The target is the bacterial citrate lyase acyl carrier protein.

Target sequence: MKTAQAGTLESMDCVVSLTEGTAGSGMTVTLSGASAARFGKTMEKTVLETLRQMGAVDAVANVQDNGALDIVLAARVEAAWKRLTGGDRS

Starting minibinder sequence: PPSPEAHRRVDRAMPPLFKMIAEAEASPSVPKARELAAMIRSLLREAQDPNKREFLEDVKPKVERLFLN

Here is the predicted structure of the unmutated complex.
Amino acid sequence: MKTAQAGTLESMDCVVSLTEGTAGSGMTVTLSGASAARFGKTMEKTVLETLRQMGAVDAVANVQDNGALDIVLAARVEAAWKRLTGGDRS
Amino acid sequence: PPSPEAHRRVDRAMPPLFKMIAEAEASPSVPKARELAAMIRSLLREAQDPNKREFLEDVKPKVERLFLN
Repeated sequence: MKTAQAGTLESMDCVVSLTEGTAGSGMTVTLSGASAARFGKTMEKTVLETLRQMGAVDAVANVQDNGALDIVLAARVEAAWKRLTGGDRS
Repeated sequence: PPSPEAHRRVDRAMPPLFKMIAEAEASPSVPKARELAAMIRSLLREAQDPNKREFLEDVKPKVERLFLN
């Protein structure tokens, strides 16, 4: 299974890891970190919306948060997706 | 290669950058998006730390799209 990652655990950042899902599995989001307990539903919505906009259907997302702003989270999801799907596009 | 002072300039610019991002997200405007994009391009000219370069490169298109969508 292919996995790609974007981000850091520095302050106000996050690490997003995306793994290819099995066909038909749908999307799974796992969140951890400083804000996940209180803002997890909002963070999950951002991850899913970003992946949907990128055309993802079946994927496993793992997010380790250290205070990322919503736009930062979305940016790291997009970057991880691009690496997962387009990393060898010569 | 970059100078040690360039590294310190980029490091010192990160907290203000995050504040500008938060303000633009809360109250979007074309002038704010242009200012953010310009700041990101300026920092990319000096940033050599792979993590900071990656951050700036990842966020830049989201900032640019903030006012197109």

All structures and binding effects described here come from prediction rather than measurement.

## Trial 1: A22→F

The binder's A22, in helix 1, rests against the target's L69. If A22→F were made, binding would probably be about the same. The phenylalanine still meets only L69, so its extra bulk seems to add little. The starting sequence remains the working design, the best so far, against which each trial is compared.

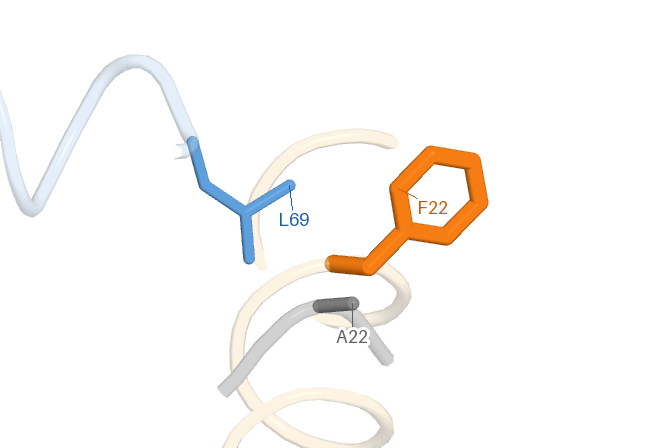
A22→F beside target L69, with the old side chain gray, the new one orange and the target's residues blue. In every panel, a dashed line is a polar contact in that particular model; the discussion ignores those that don't recur across predictions.

## Trial 2: I21→R

The binder's neighboring I21 also lies against target L69. The I21→R variant has far lower predicted affinity than the working design. No reliable bound arrangement emerges, plausibly because a long, charged side chain suits this nonpolar patch poorly.

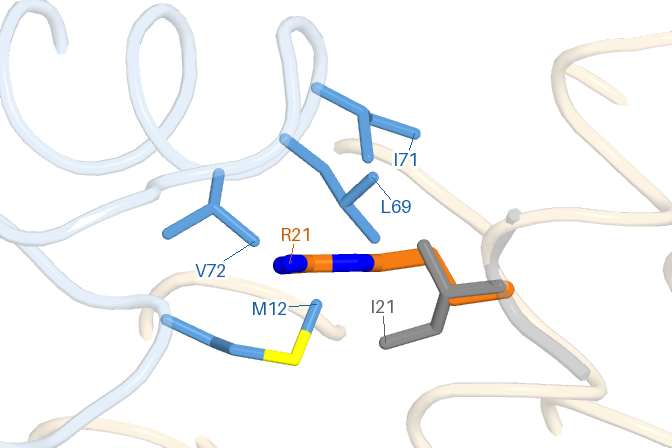
I21→R, laid onto the working design's pose, with target M12, L69, I71 and V72.

## Trial 3: F18→P

F18, on binder helix 1, packs against target M12. Following F18→P, computed affinity decreases sharply. The binder cannot be placed with confidence. Proline removes the aromatic ring and lacks the backbone NH that a helix uses for hydrogen bonding, and either loss could matter.

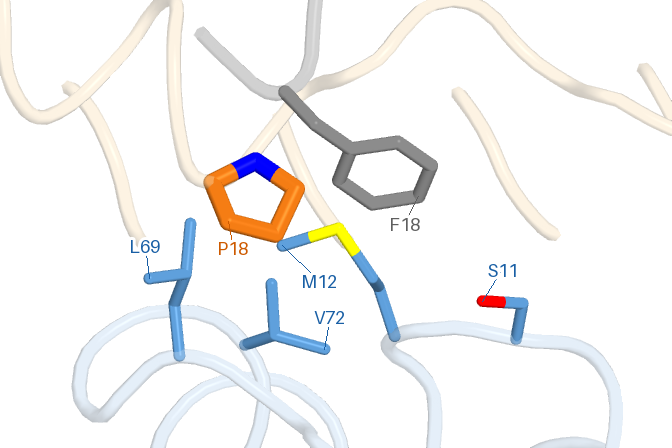
F18→P, overlaid on the working design's pose, with target S11, M12, L69 and V72.

## Trial 4: F18→L, N51→S, V63→W

Binder F18 contacts target M12, while on helix 3, N51 meets target T8 and V63 grazes target I71. The three swaps are modeled together, and they appear to impair binding severely. There is no dependable pose to inspect. Smaller side chains at 18 and 51 or a bulky one at 63 could be responsible.

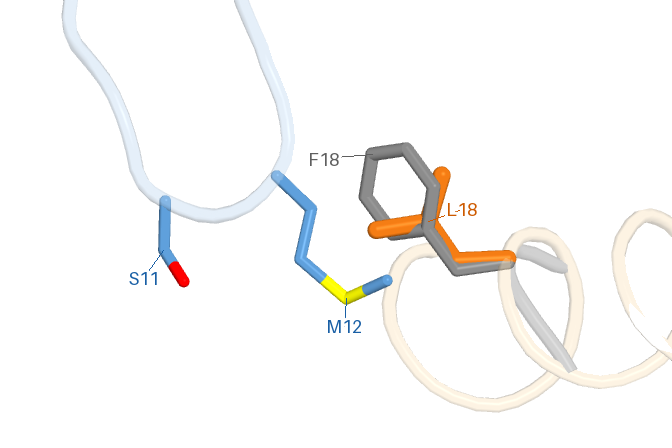
F18→L, superimposed on the working design's pose, with target S11 and M12.

## Trial 5: E54→T

E54, on binder helix 3, forms salt bridges with target R76 and R83. With E54→T, the binder's predicted hold is essentially unchanged. Threonine only brushes the arginines, and binder N51 gains a hydrogen bond to target E10. The bridges seem dispensable, as ion pairs competing with water often are, but the swap is not kept.

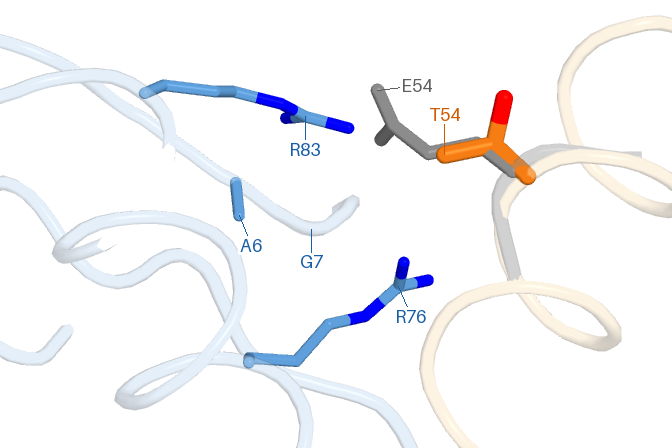
E54→T with target A6, G7, R76 and R83.

## Trial 6: F55→A

The binder's F55, next along helix 3, lies against target V72 and R76. If F55→A were made, binding would probably be badly compromised. The modeled complex becomes uncertain, likely because a methyl group cannot replace a ring that covers a valine and part of an arginine.

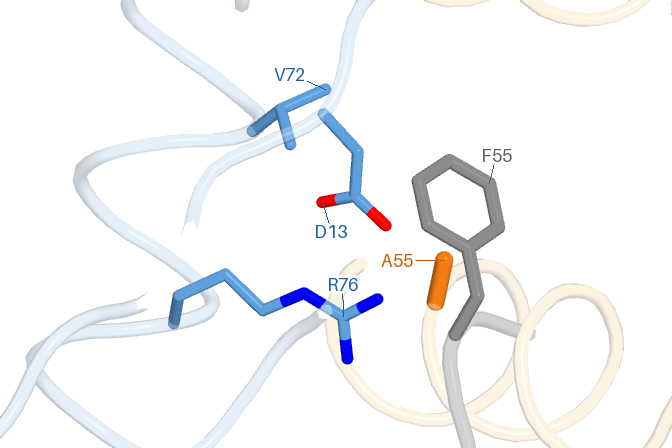
F55→A with target D13, V72 and R76.

## Trial 7: E25→Q, K62→L

E25, on binder helix 1, presses against target D70, bringing two negative charges together. K62, on helix 3, lies along target I71, A74 and A75 and forms a salt bridge with E78. The double variant has higher predicted affinity and becomes the working design.

Q25 packs against target D70 and I71 and hydrogen-bonds to their backbone. L62 keeps contact with A74 and A75 but loses the bridge, and binder N51 gains a hydrogen bond to target E10. Replacing a repelled acid with an amide donor is an attractive explanation, though neither swap is tested alone.

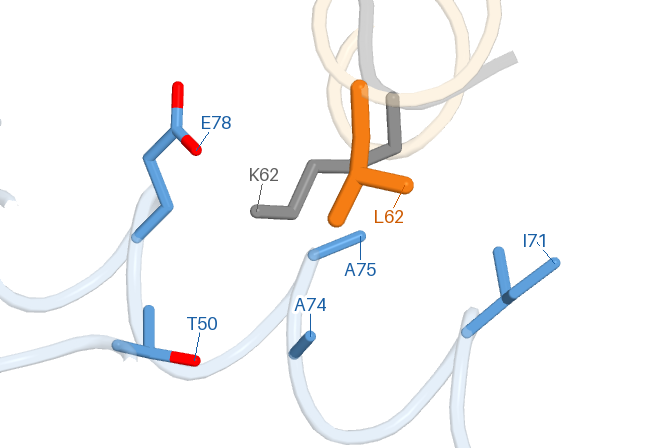
K62→L with target T50, I71, A74, A75 and E78.

## Trial 8: D11→E, N51→K, L62→A

Binder D11, in helix 1, has no lasting target contact. N51 touches target T8 and hydrogen-bonds to E10, while L62 covers target A74 and A75. Following these swaps, predicted affinity is roughly maintained, and the working design stays.

E11 still finds no steady partner, K51 retains only T8, and A62 only A75. Unless the swaps offset one another, neither the E10 hydrogen bond nor a large side chain at 62 seems essential.

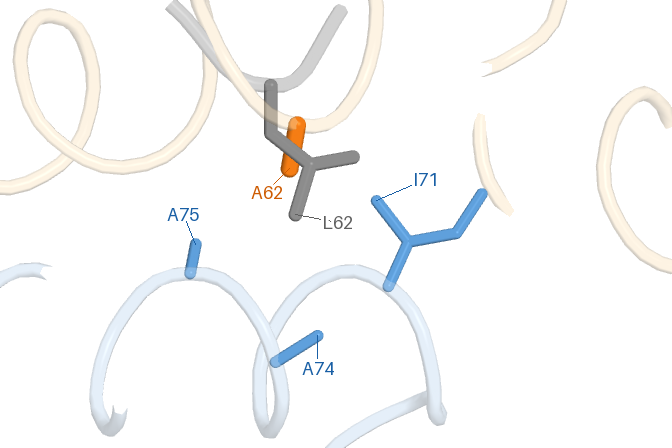
L62→A with target I71, A74 and A75.

## Trial 9: D58→L

D58, on binder helix 3, forms salt bridges with target R76 and R83 and touches A79. Modeled alone, D58→L appears to impair binding greatly. No trustworthy pose results. Leucine cannot pair with either arginine, which suggests that charge matters more here than at binder position 54.

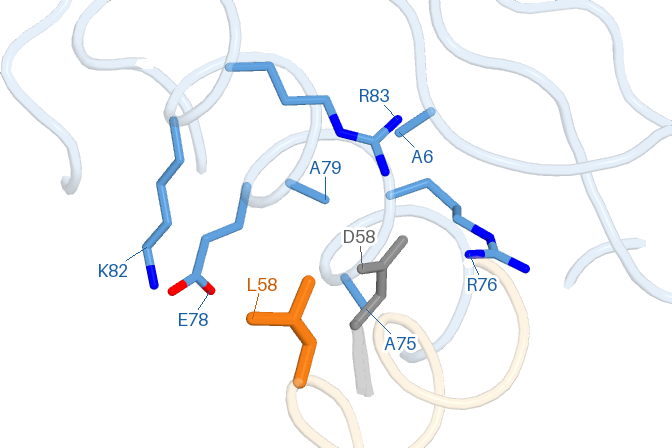
D58→L with target residues including R76, A79 and R83.

## Trial 10: I21→S

In the working design, I21 packs against target L69 and I71. With I21→S, the binder's predicted hold loosens greatly. Serine reaches only I71, and binder D58 loses its bridge to target R83. Small serine and large arginine both fare poorly, so this position probably needs nonpolar bulk.

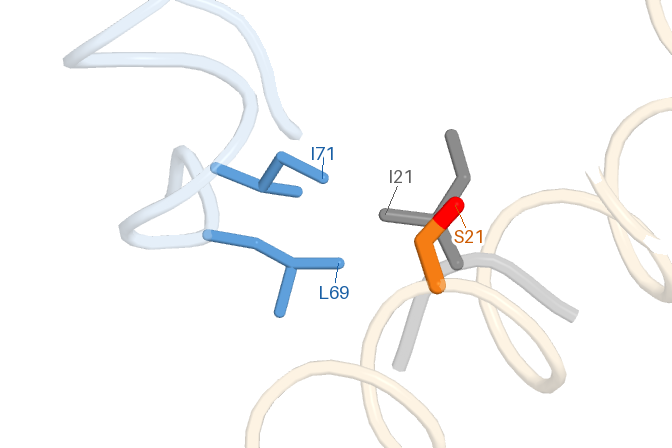
I21→S with target L69 and I71.

## Trial 11: F55→H, P61→Y, R65→N

On binder helix 3, F55 covers target V72 and R76, P61 skims target E78 and K82, and R65 forms a salt bridge with E78. If all three swaps were made, binding would probably be much weaker. The binder's placement is too uncertain to show contacts. A smaller, more polar ring at 55 is a reasonable suspect given trial 6, but the other swaps may contribute.

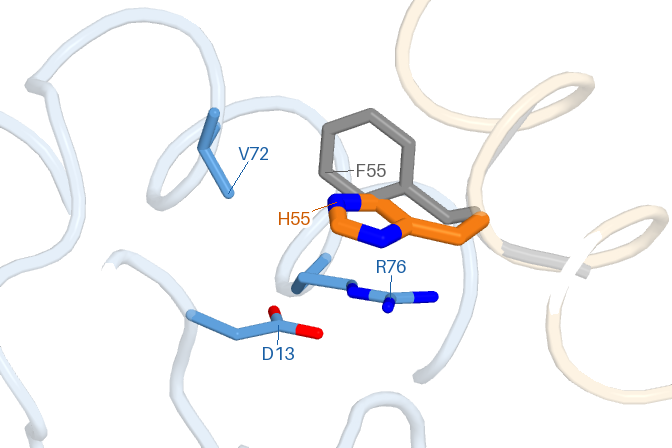
F55→H, laid onto the working design's pose, with target D13, V72 and R76.

## Trial 12: Q25→K, E54→D, V59→I

Binder Q25 hydrogen-bonds to the target backbone at D70 and I71, E54 pairs with target R76 and R83, and V59, on helix 3, touches target A75. This variant's computed affinity is far lower than the working design's.

K25 trades the backbone bonds and packing for a salt bridge with D70, D54 pairs only with R83, and I59 still meets A75. Glutamine's fit may be worth more than an opposite charge, although the trial does not isolate it.

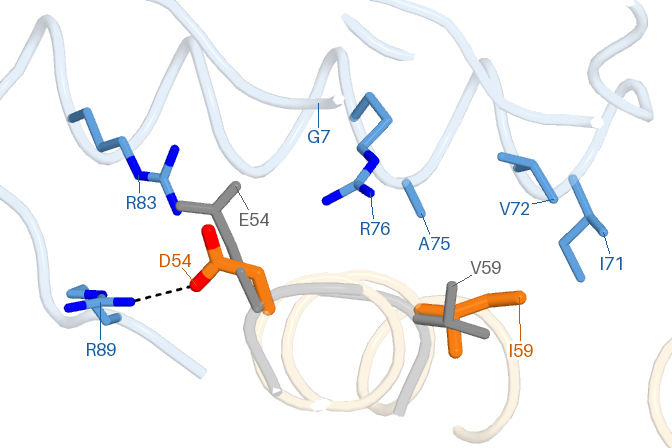
E54→D and V59→I with target residues including A75, R76 and R83.

## Trial 13: F18→R, I21→V

Binder F18 sits on target M12, and I21 on target L69 and I71. Following the two swaps, predicted affinity decreases steeply. R18 makes only glancing contact with target S11, M12, D13 and L69, while V21 loses I71. Elsewhere, binder N51 loses its bond to target E10 and binder D58 picks up target A75. Thinner nonpolar packing along helix 1 is the likely cause, through either swap or both.

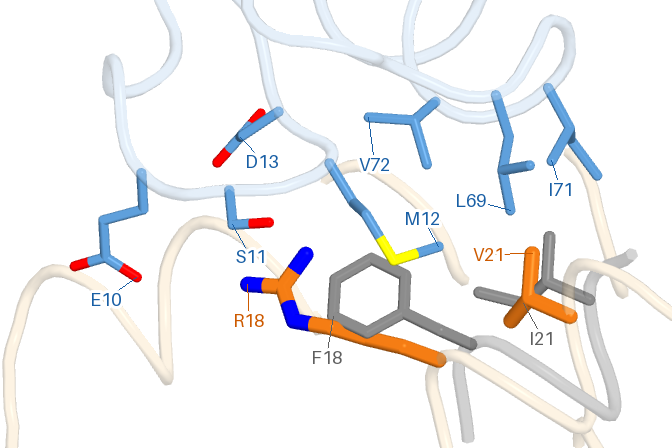
F18→R and I21→V with target residues including M12, L69 and I71.

## Trial 14: E54→Q

Binder E54 bridges to target R76 and R83. What is modeled here is E54→Q, and it appears to leave binding largely unaffected, so it is not carried forward. Q54 hydrogen-bonds to R83, while binder N51 and D58 lose their links to target E10 and R83, respectively. As with threonine, the charge at 54 looks optional.

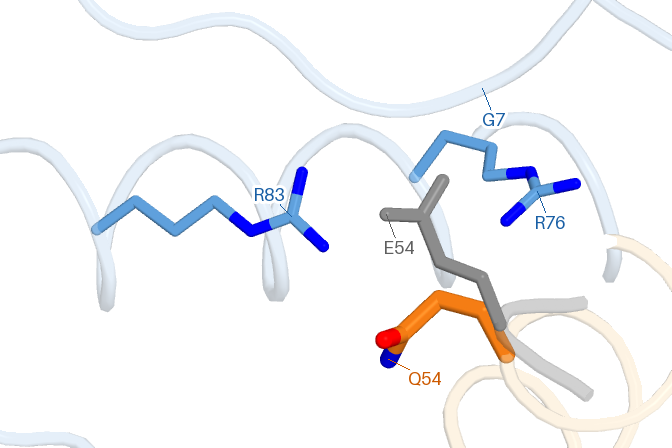
E54→Q with target G7, R76 and R83.

## Trial 15: F18→L, N51→S, E54→A

Binder F18 contacts target M12, N51 contacts target T8 and E10, and E54 pairs with target R76 and R83. With these swaps, the binder's predicted hold loosens.

L18 still packs against M12, but S51 and A54 hardly reach their former partners. Binder D58 gains target A75 and loses its R83 bridge. Leucine may only partly replace the ring, or several small losses may add up.

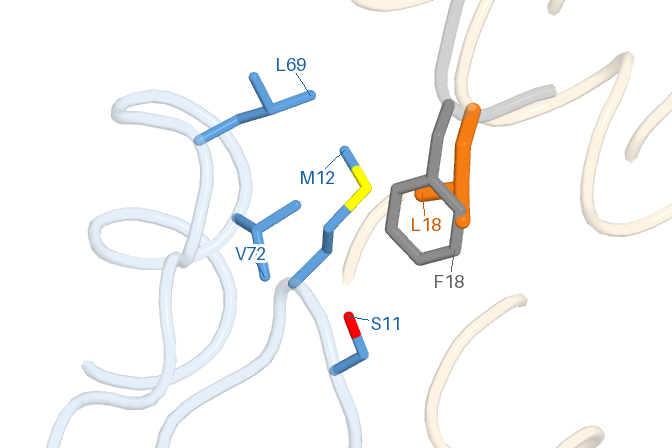
F18→L with target S11, M12, L69 and V72.

## Trial 16: P61→A

P61 lies within binder helix 3 and only grazes target E78 and K82. If P61→A were made, binding would probably be greatly improved, and this variant becomes the working design.

A61 touches the same residues just as lightly, so its own contacts do not explain the gain. Elsewhere, binder I21, F55 and D58 gain packing against target V72, D13 and A75, respectively, while binder A22, N51 and D58 lose their links to target L69, E10 and R83. Removing proline may let the helix form more regularly and seat better.

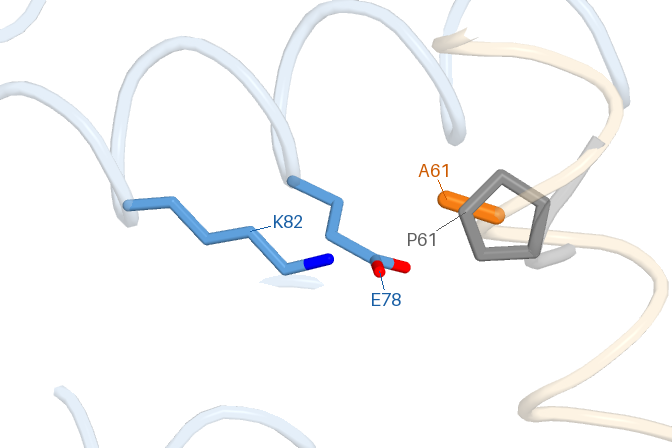
P61→A with target E78 and K82.

## Trial 17: A24→V, L43→I, E54→Y

Binder A24, on helix 1, just reaches target I71. L43, on helix 2, has no consistent target contact, and E54 now bridges only to target R83. The triple variant has higher predicted affinity than the working design, and all three swaps are kept.

V24 packs against I71, I43 stays out of steady contact, and Y54 merely brushes R76 and R83. Added nonpolar contact at 24 is a plausible source of the gain, but no swap can be credited individually.

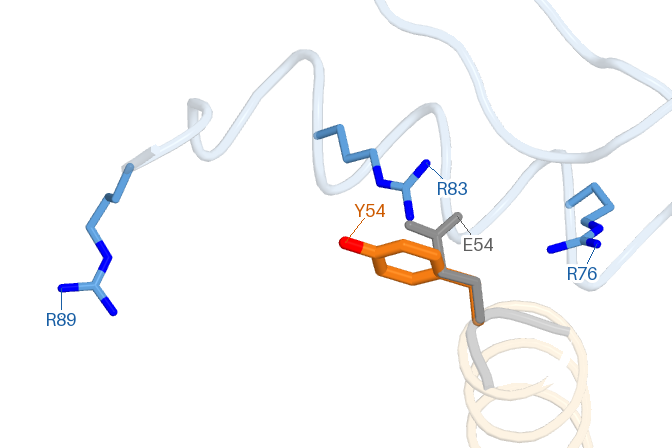
E54→Y with target R76, R83 and R89.

## What this target wants

The best design overall comes from trial 17 and carries A24→V, E25→Q, L43→I, E54→Y, P61→A and K62→L. It is predicted to bind far better than the start, with a confidently modeled interface.

Final sequence: PPSPEAHRRVDRAMPPLFKMIAEVQASPSVPKARELAAMIRSILREAQDPNKRYFLEDVKALVERLFLN

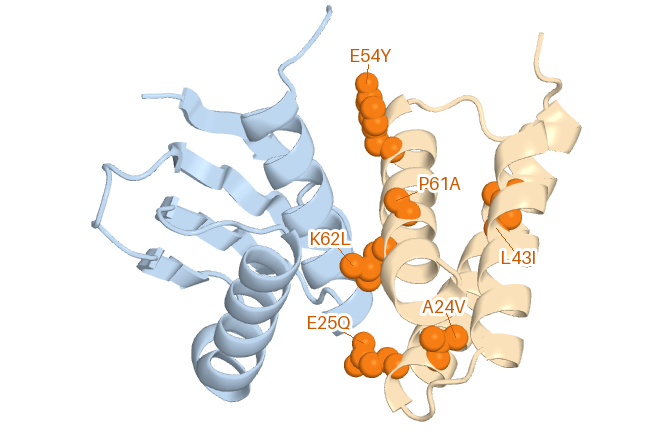
The final complex, with the target pale blue, the binder pale orange and side chains that differ from the start as orange spheres.

On binder helix 1, the predictions favor nonpolar side chains: F18 against target M12, I21 against target L69, I71 and V72, and possibly V24 against I71. At 25, they favor a neutral amide that can bond to the target backbone at D70 and I71, though that evidence comes from combined swaps.

On helix 3, they favor aromatic F55 against target D13, V72 and R76, acidic D58 paired with R76, and helix-friendly alanine at 61. Binder R65 pairs with target E78, hydrogen-bonds to Q53 and packs against M54, but is never tested alone. Binder positions 22 and 54, and probably 51 and 62, allow more freedom.

The predictions argue against proline at 18 or 61, polar or charged replacements in the nonpolar patch at 18 and 21, stripping the ring from 55, and trading the acid at 58 for a hydrocarbon side chain.